# Side-chain substitutions in a minibinder against a DUF4825 domain

A site built from strand, loop and a short stretch of helix asks a binder to satisfy backbone hydrogen-bonding groups while accommodating very different side chains. On the DUF4825 domain-containing protein from Metabacillus crassostreae, the site examined here mixed several carboxylates and a lysine with small polar residues and a few nonpolar ones. The starting binder was an 80-residue miniprotein.

Target sequence: MEILRKVKGMLSSLFVLFLLNGCNTNNVDIFQYKNSYVGDNSAVSDILNFLPSKNQLEGFELETKEKPYGIIIHYHLEIEEGYEQTVLYNSTYLFSLIQNAELIKFDFEGMEYEMTKEKLEKWYGRDLNEFNNKEELDDFIQDQLKDQDKVKQLFN

Starting binder: MKKKEKYLKIEVDKDELDDFLKYLNKIVGYEDDFHYRILQNDGGKRYDVILRGDEDDVDDVYRKVEENPDFDVEIEDEEE

This is the structural model for those sequences.
């Protein structure tokens, strides 16, 4: 009894501490959500909470009743500069991970920006379904962001 | 029959939102015919989960959520 109680106590304390420290799926690779659907509320929520500006996320809307299938993202954020990088980065991830998303709207406290998968893929010259991991996609986006004149053209 | 649309508003605590959204996906699937709004309220302490769709589909969700003892949520049927 004493030896069994000691082993149980030590094991419980150690593994309970790991569980209490929140080793949850939210800290896993965002590409676990590759091939999600727009209608997957939990997956979309998780993706948005991995992306930049997550601390300003107020909510989202999913359109799965009528095409184009889409997402409206509501941020409590006053953006005067840098919105292009946020829109480009986050829309690239959303279109890469969510297989049937066709339209994403970004609502920054009433200032709306719209991106379609067709427009973005044409601008990149590449299909967004080609990316299979975070490192590959991040490297691609960072390379694209280096050409500021080209980025500005997307938002004209 | 299915031309009439309904709204269903379900208020959940922030701490229950992730589990509720997983439950919701389980009972309605991923390619269902709904429009969803998931919006913060009460300073981010609660969320509104609002579904819009055909009356029969919304009524089915309402019954399933209402019968589920795992979620202590407020439900409003906003169909006129």

All structures were computed rather than measured, and every effect rests on a prediction model's score for the interface. Each step was compared with the template, the best design up to that point. Substitutions always refer to the binder, and because they came in pairs, explanations for individual residues are inferences.

## The binder's loop and second strand

In step 1, E31Q + D70G was favored by the calculation and became the template. The loop residue E31 had made no steady contact, whereas Q31 packed against target G39 and hydrogen-bonded through its backbone to target T64. Binder Y30 lost its packing on target Y37 and D40, and position 70 stayed out of contact. Removing a negative charge near an acidic surface may have helped the loop settle.

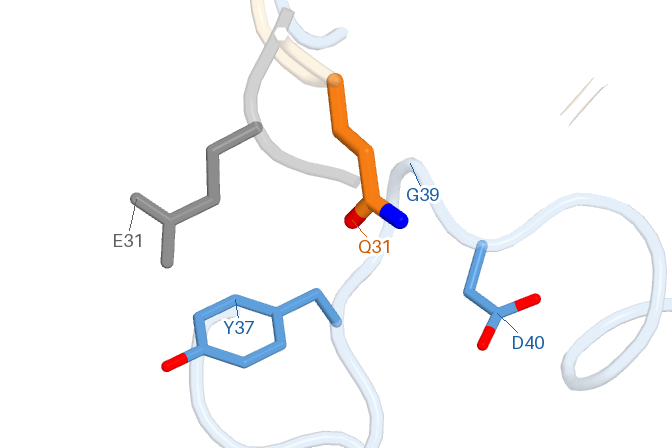
E31Q near target Y37, G39 and D40, with the old side chain in gray, the new one in orange and target residues in blue. Each close-up shows one of several predicted models, with close polar atoms joined by dashes; some don't hold up in repeat predictions, and the text doesn't count them.

Predicted affinity rose in step 2 with H35Y + L39M, both on the second strand, and the pair was carried forward. H35 had hydrogen-bonded to target E61 and E63; Y35 kept the bond to E61 and packed against that residue. L39 had only grazed the target, but M39 lay against target E58, G59 and H74, plausibly because its longer, flexible side chain reached further. The backbone bond to target T64 passed from binder Q31 to D32, and Q31 left target G39.

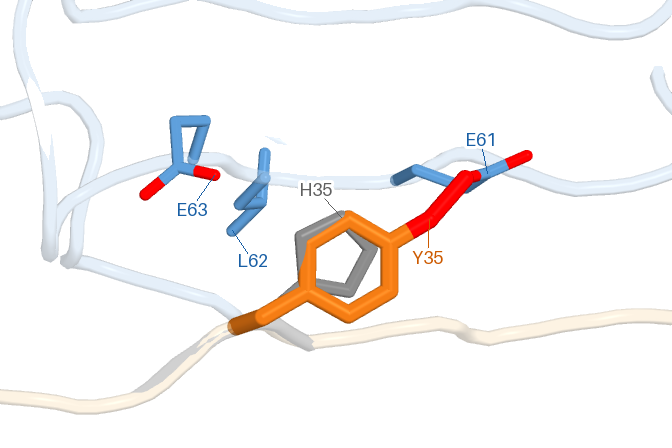
H35Y beside target E61, L62 and E63, with the old binder overlaid on the new pose.

Step 3, E11I + R46E, was predicted to be tolerated without benefit, so the template stood. These positions, on the first and third strands, had no steady target contact before or after, consistent with the indifference to their charge.

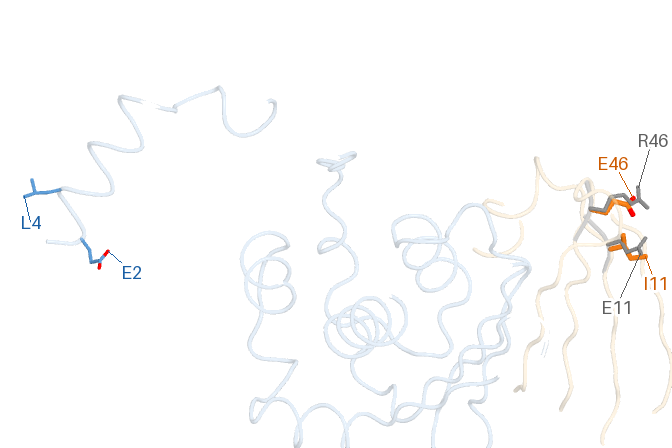
R46E and E11I, shown with target E2 and L4.

In step 4, N25A + I38V was expected to reduce affinity and was dropped. On the first helix, N25 had hydrogen-bonded to target D40 and N41, while alanine, with no polar side chain, merely brushed D40. V38 preserved the backbone pairing and packing of I38 with target F60. The pose shifted, perhaps because two side chains had been shortened at once.

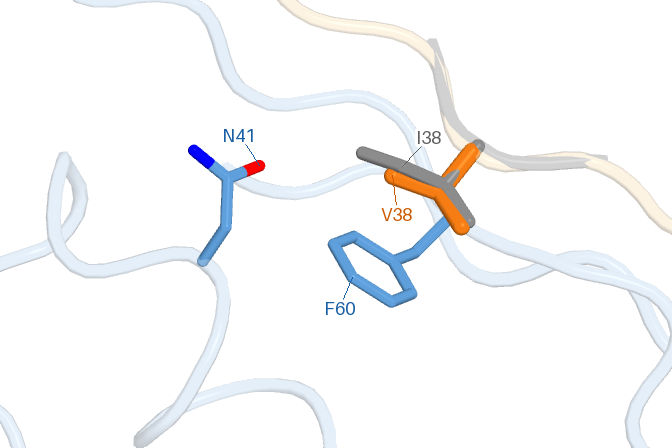
I38V near target N41 and F60.

Predicted affinity fell sharply in step 5 with I38H + M39R, which was discarded. I38 had paired with and packed on target F60, and M39 had covered target E58, G59 and H74. The variant could not be placed on the target with confidence, so its contacts were unknown. Putting polar side chains at two adjacent nonpolar positions may have undermined the strand pairing.

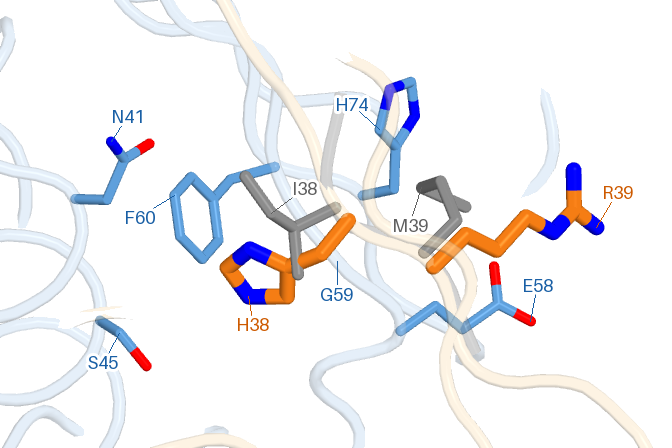
I38H and M39R with target N41, S45, E58, G59, F60 and H74, the variant being overlaid on the earlier design's pose.

Step 6, Y30F + R37Q, was inferior by the score and was not kept. F30 packed on target D40, where Y30 had lacked a steady contact. Neutral Q37 still lay against target E61 but could not reproduce the salt bridge of R37. The pose moved and binder D32 lost its backbone bond to target T64; either loss could have outweighed the new packing.

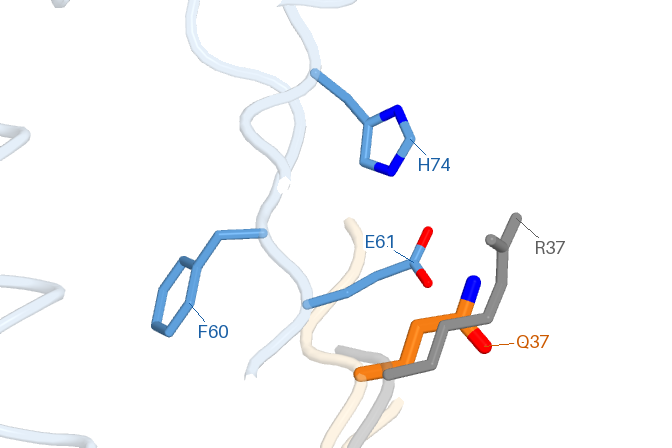
R37Q beside target F60, E61 and H74.

The calculation disfavored D32E + Y47F in step 7, leaving the template in place. D32 had packed on target T64 and bonded to it through the backbone, whereas the longer glutamate engaged target Y69 with a hydrogen bond and packing. On the third strand, F47 gave up the marginal contact of Y47 with target E58. Drawing the loop away from T64 seemed the likelier cost.

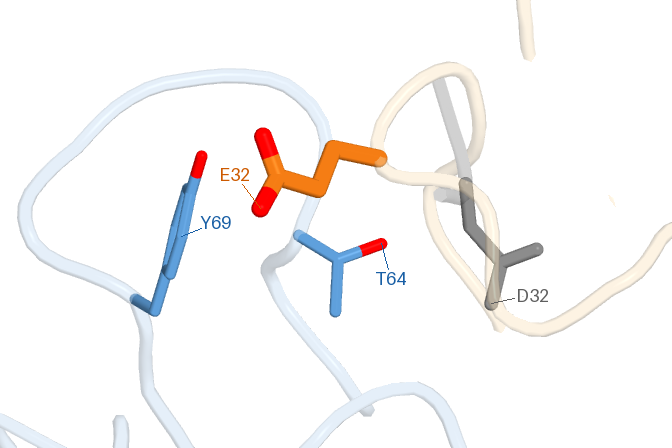
D32E with target T64 and Y69, the old binder being overlaid on the new pose.

## The binder's first helix and the neighboring strand

In step 8, N25S + Y36M was predicted to be advantageous and became the template. S25 retained a hydrogen bond to target D40 but lost those that N25 had made to target N41. M36, like Y36, packed on target N41 and L62 and paired with the L62 backbone. Binder L21 exchanged its packing on N41 for a backbone hydrogen bond to it. A slimmer residue at 36 may have let the helix sit more comfortably.

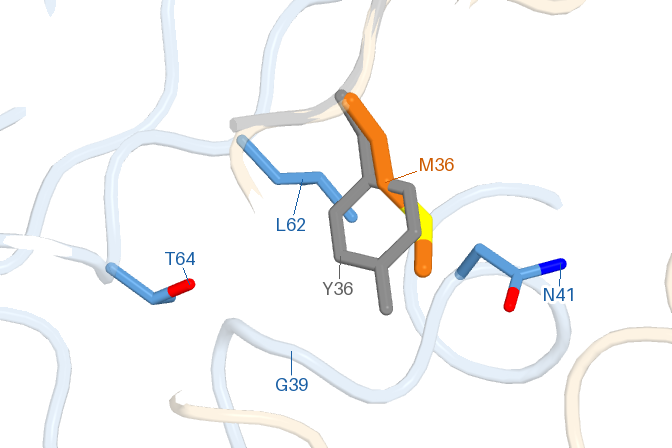
Y36M among target G39, N41, L62 and T64.

Step 9, L21W + Q40L, was expected to reduce affinity greatly and was set aside. In place of the backbone bond of L21, W21 bonded to the backbone of target N41 and packed on target N41, S45 and F60. L40 kept its backbone pairing with target E58, but lost the packing there and the glutamine's hydrogen bond to the target L57 backbone. Binder S25 switched from target D40 to N41, and binder D18 drew away from target D46. The indole's extra contacts did not rescue the pair, and its bulk may have displaced the helix.

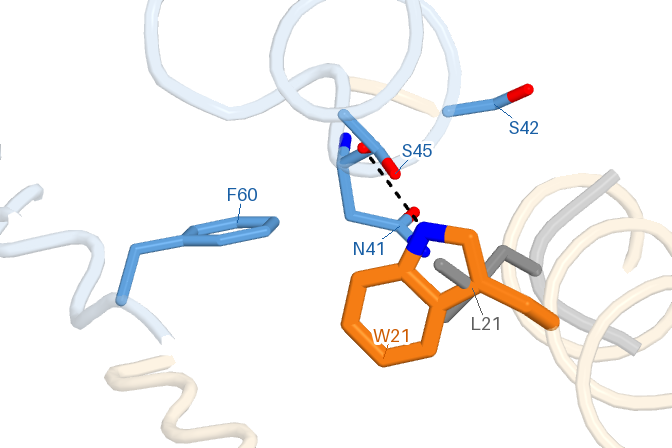
L21W beside target N41, S42, S45 and F60.

Predicted affinity was essentially unchanged by D18N + D33L in step 10, and the template was retained. The helix residue D18 had lain near the like charge of target D46; N18 removed that repulsion and only skimmed target S45. In the loop, D33 had grazed target K65, and L33 grazed T64 and K65. Although the pose shifted, these peripheral contacts apparently counted for little.

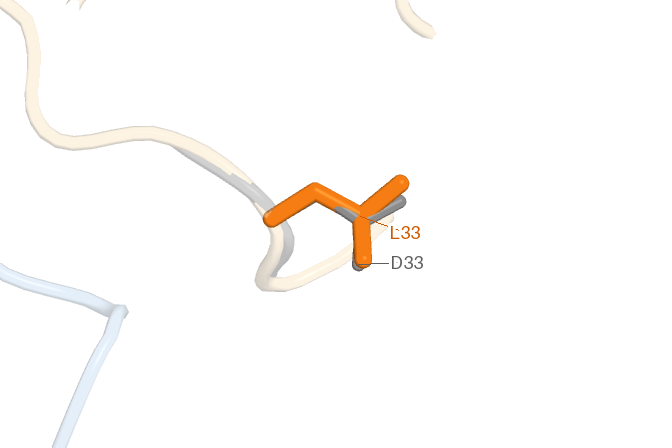
D33L, with the old binder overlaid on the new pose and no target residue close enough to draw.

In step 11, L21N + M39N was far inferior by the score and was abandoned. N21 kept the backbone bond to target N41, added a side-chain bond to it and packed on target S42. N39, however, scarcely reached target E58 and G59 and no longer met H74. The added hydrogen bond probably could not repay the loss of two nonpolar side chains, since amides are costly to remove from water.

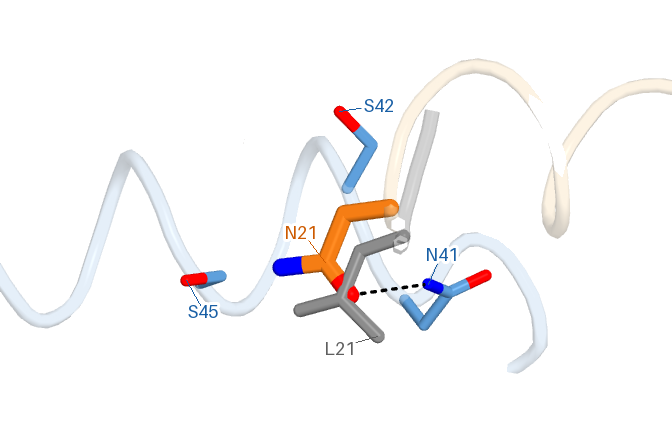
L21N near target N41, S42 and S45.

Step 12, Y35K + M36L, was predicted to be severely damaging and was not adopted. K35 formed a salt bridge with target E63 and packed on target K65, giving up the tyrosine's hydrogen bond to E61 and its packing on E61 and E63. L36 reproduced the contacts of M36 with target N41 and L62. Binder D32 gained a bond to target Y69, while binder E5 lost its salt bridge to K65. The altered contacts pointed toward the lysine, although a poor fit of branched leucine could not be excluded.

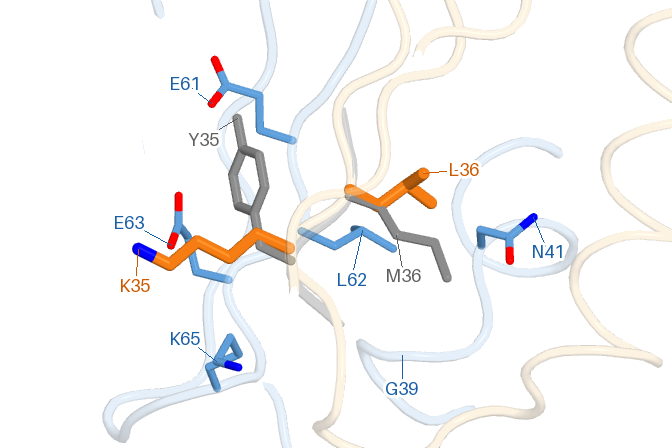
M36L and Y35K with target G39, N41, E61, L62, E63 and K65.

Predicted affinity fell with D18E + L21A in step 13, so the template stayed. E18 made no steady contact and escaped the proximity of D18 to target D46. A21 lost the backbone bond to target N41 and barely reached N41 and S42. New contacts arose from binder Y30 to target D40, binder D32 to target Y69 and binder I38 to target N41, but they presumably did not make up for truncating the leucine.

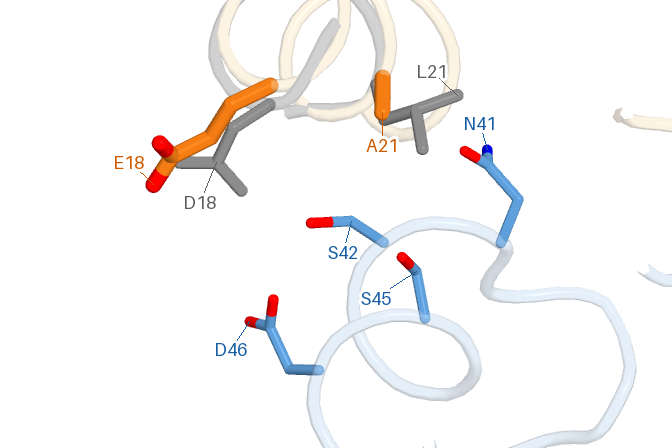
L21A and D18E near target N41, S42, S45 and D46.

## The flanks of the paired strands

In step 14, D33E + G53R was superior by the score and was carried forward. E33 packed on target K65, which the shorter aspartate had only grazed. On the third strand, G53 had brushed K65, and R53 made no steady contact. Binder Y30 and F34 gained packing on target G39, and F34 paired with the target T64 backbone. This closer seating of the loop may have outweighed the loss of the salt bridge from binder D54 to K65.

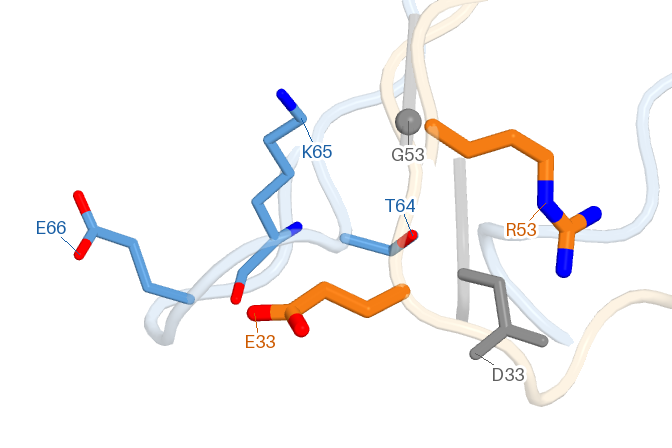
D33E and G53R beside target T64, K65 and E66.

Step 15, R37H + Q40F, was disfavored by the calculation and was dropped. H37 packed on target E61 as R37 had. F40 maintained both pairing and packing with target E58, but its ring could not replace the glutamine's hydrogen bond to the target L57 backbone. Binder Y30 also left target G39, and binder Y35 left target E63. As in step 9, losing the amide at 40 was a plausible contributor.

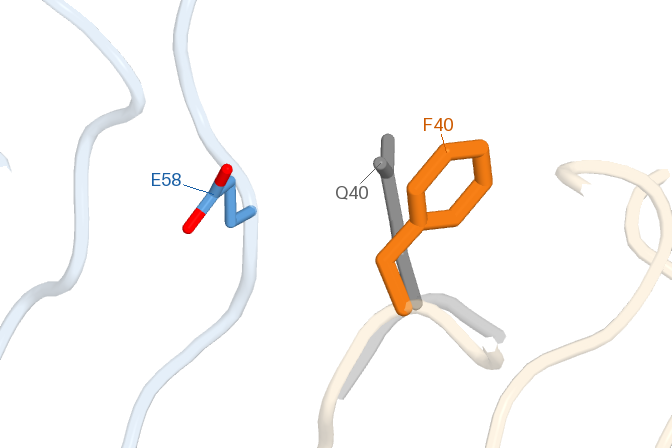
Q40F next to target E58, with the old binder overlaid on the new pose.

D32T + R52E, in step 16, was about equal by the score and did not replace the template. T32 only skimmed target T64, losing the backbone bond of D32. On the third strand, R52 had faced the like charge of target K65, whereas E52 packed on it and formed a salt bridge. The loss and gain may have canceled, or both may have been minor.

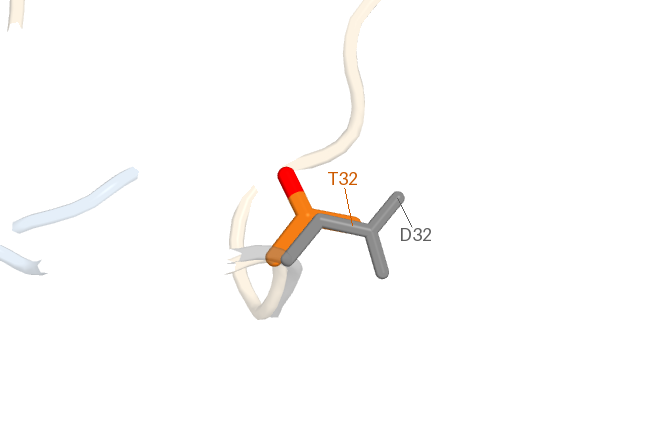
D32T, with no target residue close enough to draw.

In step 17, Y7R + Y30V was expected to enhance affinity and became the template. Position 7, on the first strand, had no steady contact in either form, and V30 packed on target Y37, G39 and D40 just as Y30 had. Binder S25 lost its bond to target D40, binder Y35 left target E63, and binder R52 moved away from target K65. Apart from that relief of repulsion, the contacts did not explain the gain.

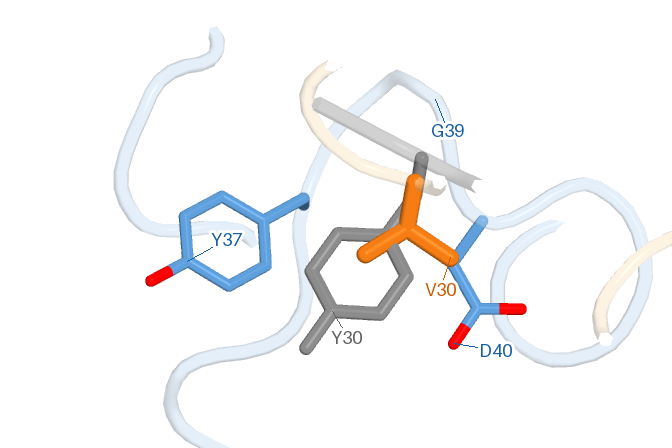
Y30V against target Y37, G39 and D40.

Predicted affinity fell steeply in step 18 with L21S + Y47E, which was not kept. L21 had packed on target S42 and bonded through its backbone to target N41; S21 kept the packing and bonded to N41 through its side chain. E47 lost the faint contact of Y47 with target E58. Binder Y35 and I38 gained packing on target E63 and N41, respectively. The contacts poorly explained so large a drop, which might have reflected weaker packing within the binder.

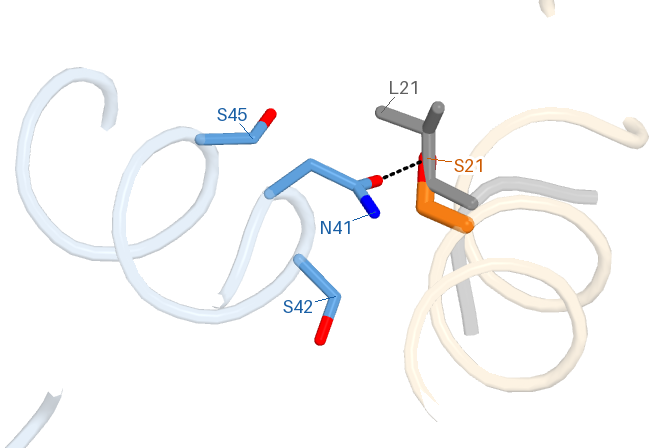
L21S near target N41, S42 and S45.

## The interface as a whole

The best design came from step 17. It was far superior to the start by the score, had a confidently predicted interface, and carried Y7R + N25S + Y30V + E31Q + D33E + Y35 (from H35Y) + Y36M + L39M + G53R + D70G.

Final binder: MKKKEKRLKIEVDKDELDDFLKYLSKIVGVQDEFYMRIMQNDGGKRYDVILRRDEDDVDDVYRKVEENPGFDVEIEDEEE

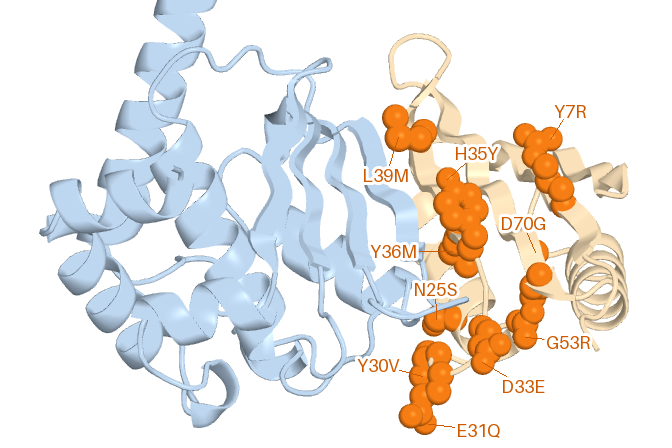
The whole final complex, with the target in pale blue, the binder in pale orange and side chains that differ from the start as orange spheres.

The predictions favored a binder strand laid along the target's, with binder positions 34, 36, 38 and 40 pairing with the backbones of target T64, L62, F60 and E58. Its preferred side chains were methionine at 36, isoleucine at 38 and methionine at 39 for nonpolar packing, tyrosine at 35 and arginine at 37 against target E61, and glutamine at 40 to reach the target L57 backbone. In the loop, compact valine at 30 sufficed to cover target Y37, G39 and D40, while D32 held target T64 and E33 lay against target K65, which also formed a salt bridge with binder E5. On the helix, the calculation favored leucine at 21 beside target N41 and S42, as every pair that enlarged it, shortened it or made it polar was inferior.

Although no substitution was tested alone, the predictions also argued against polar replacements at 38 and 39, nonpolar ones at 40, lysine at 35 and lengthening the aspartate at 32. Extra salt bridges or hydrogen bonds offered no reliable predicted gain when they came at the expense of this packing.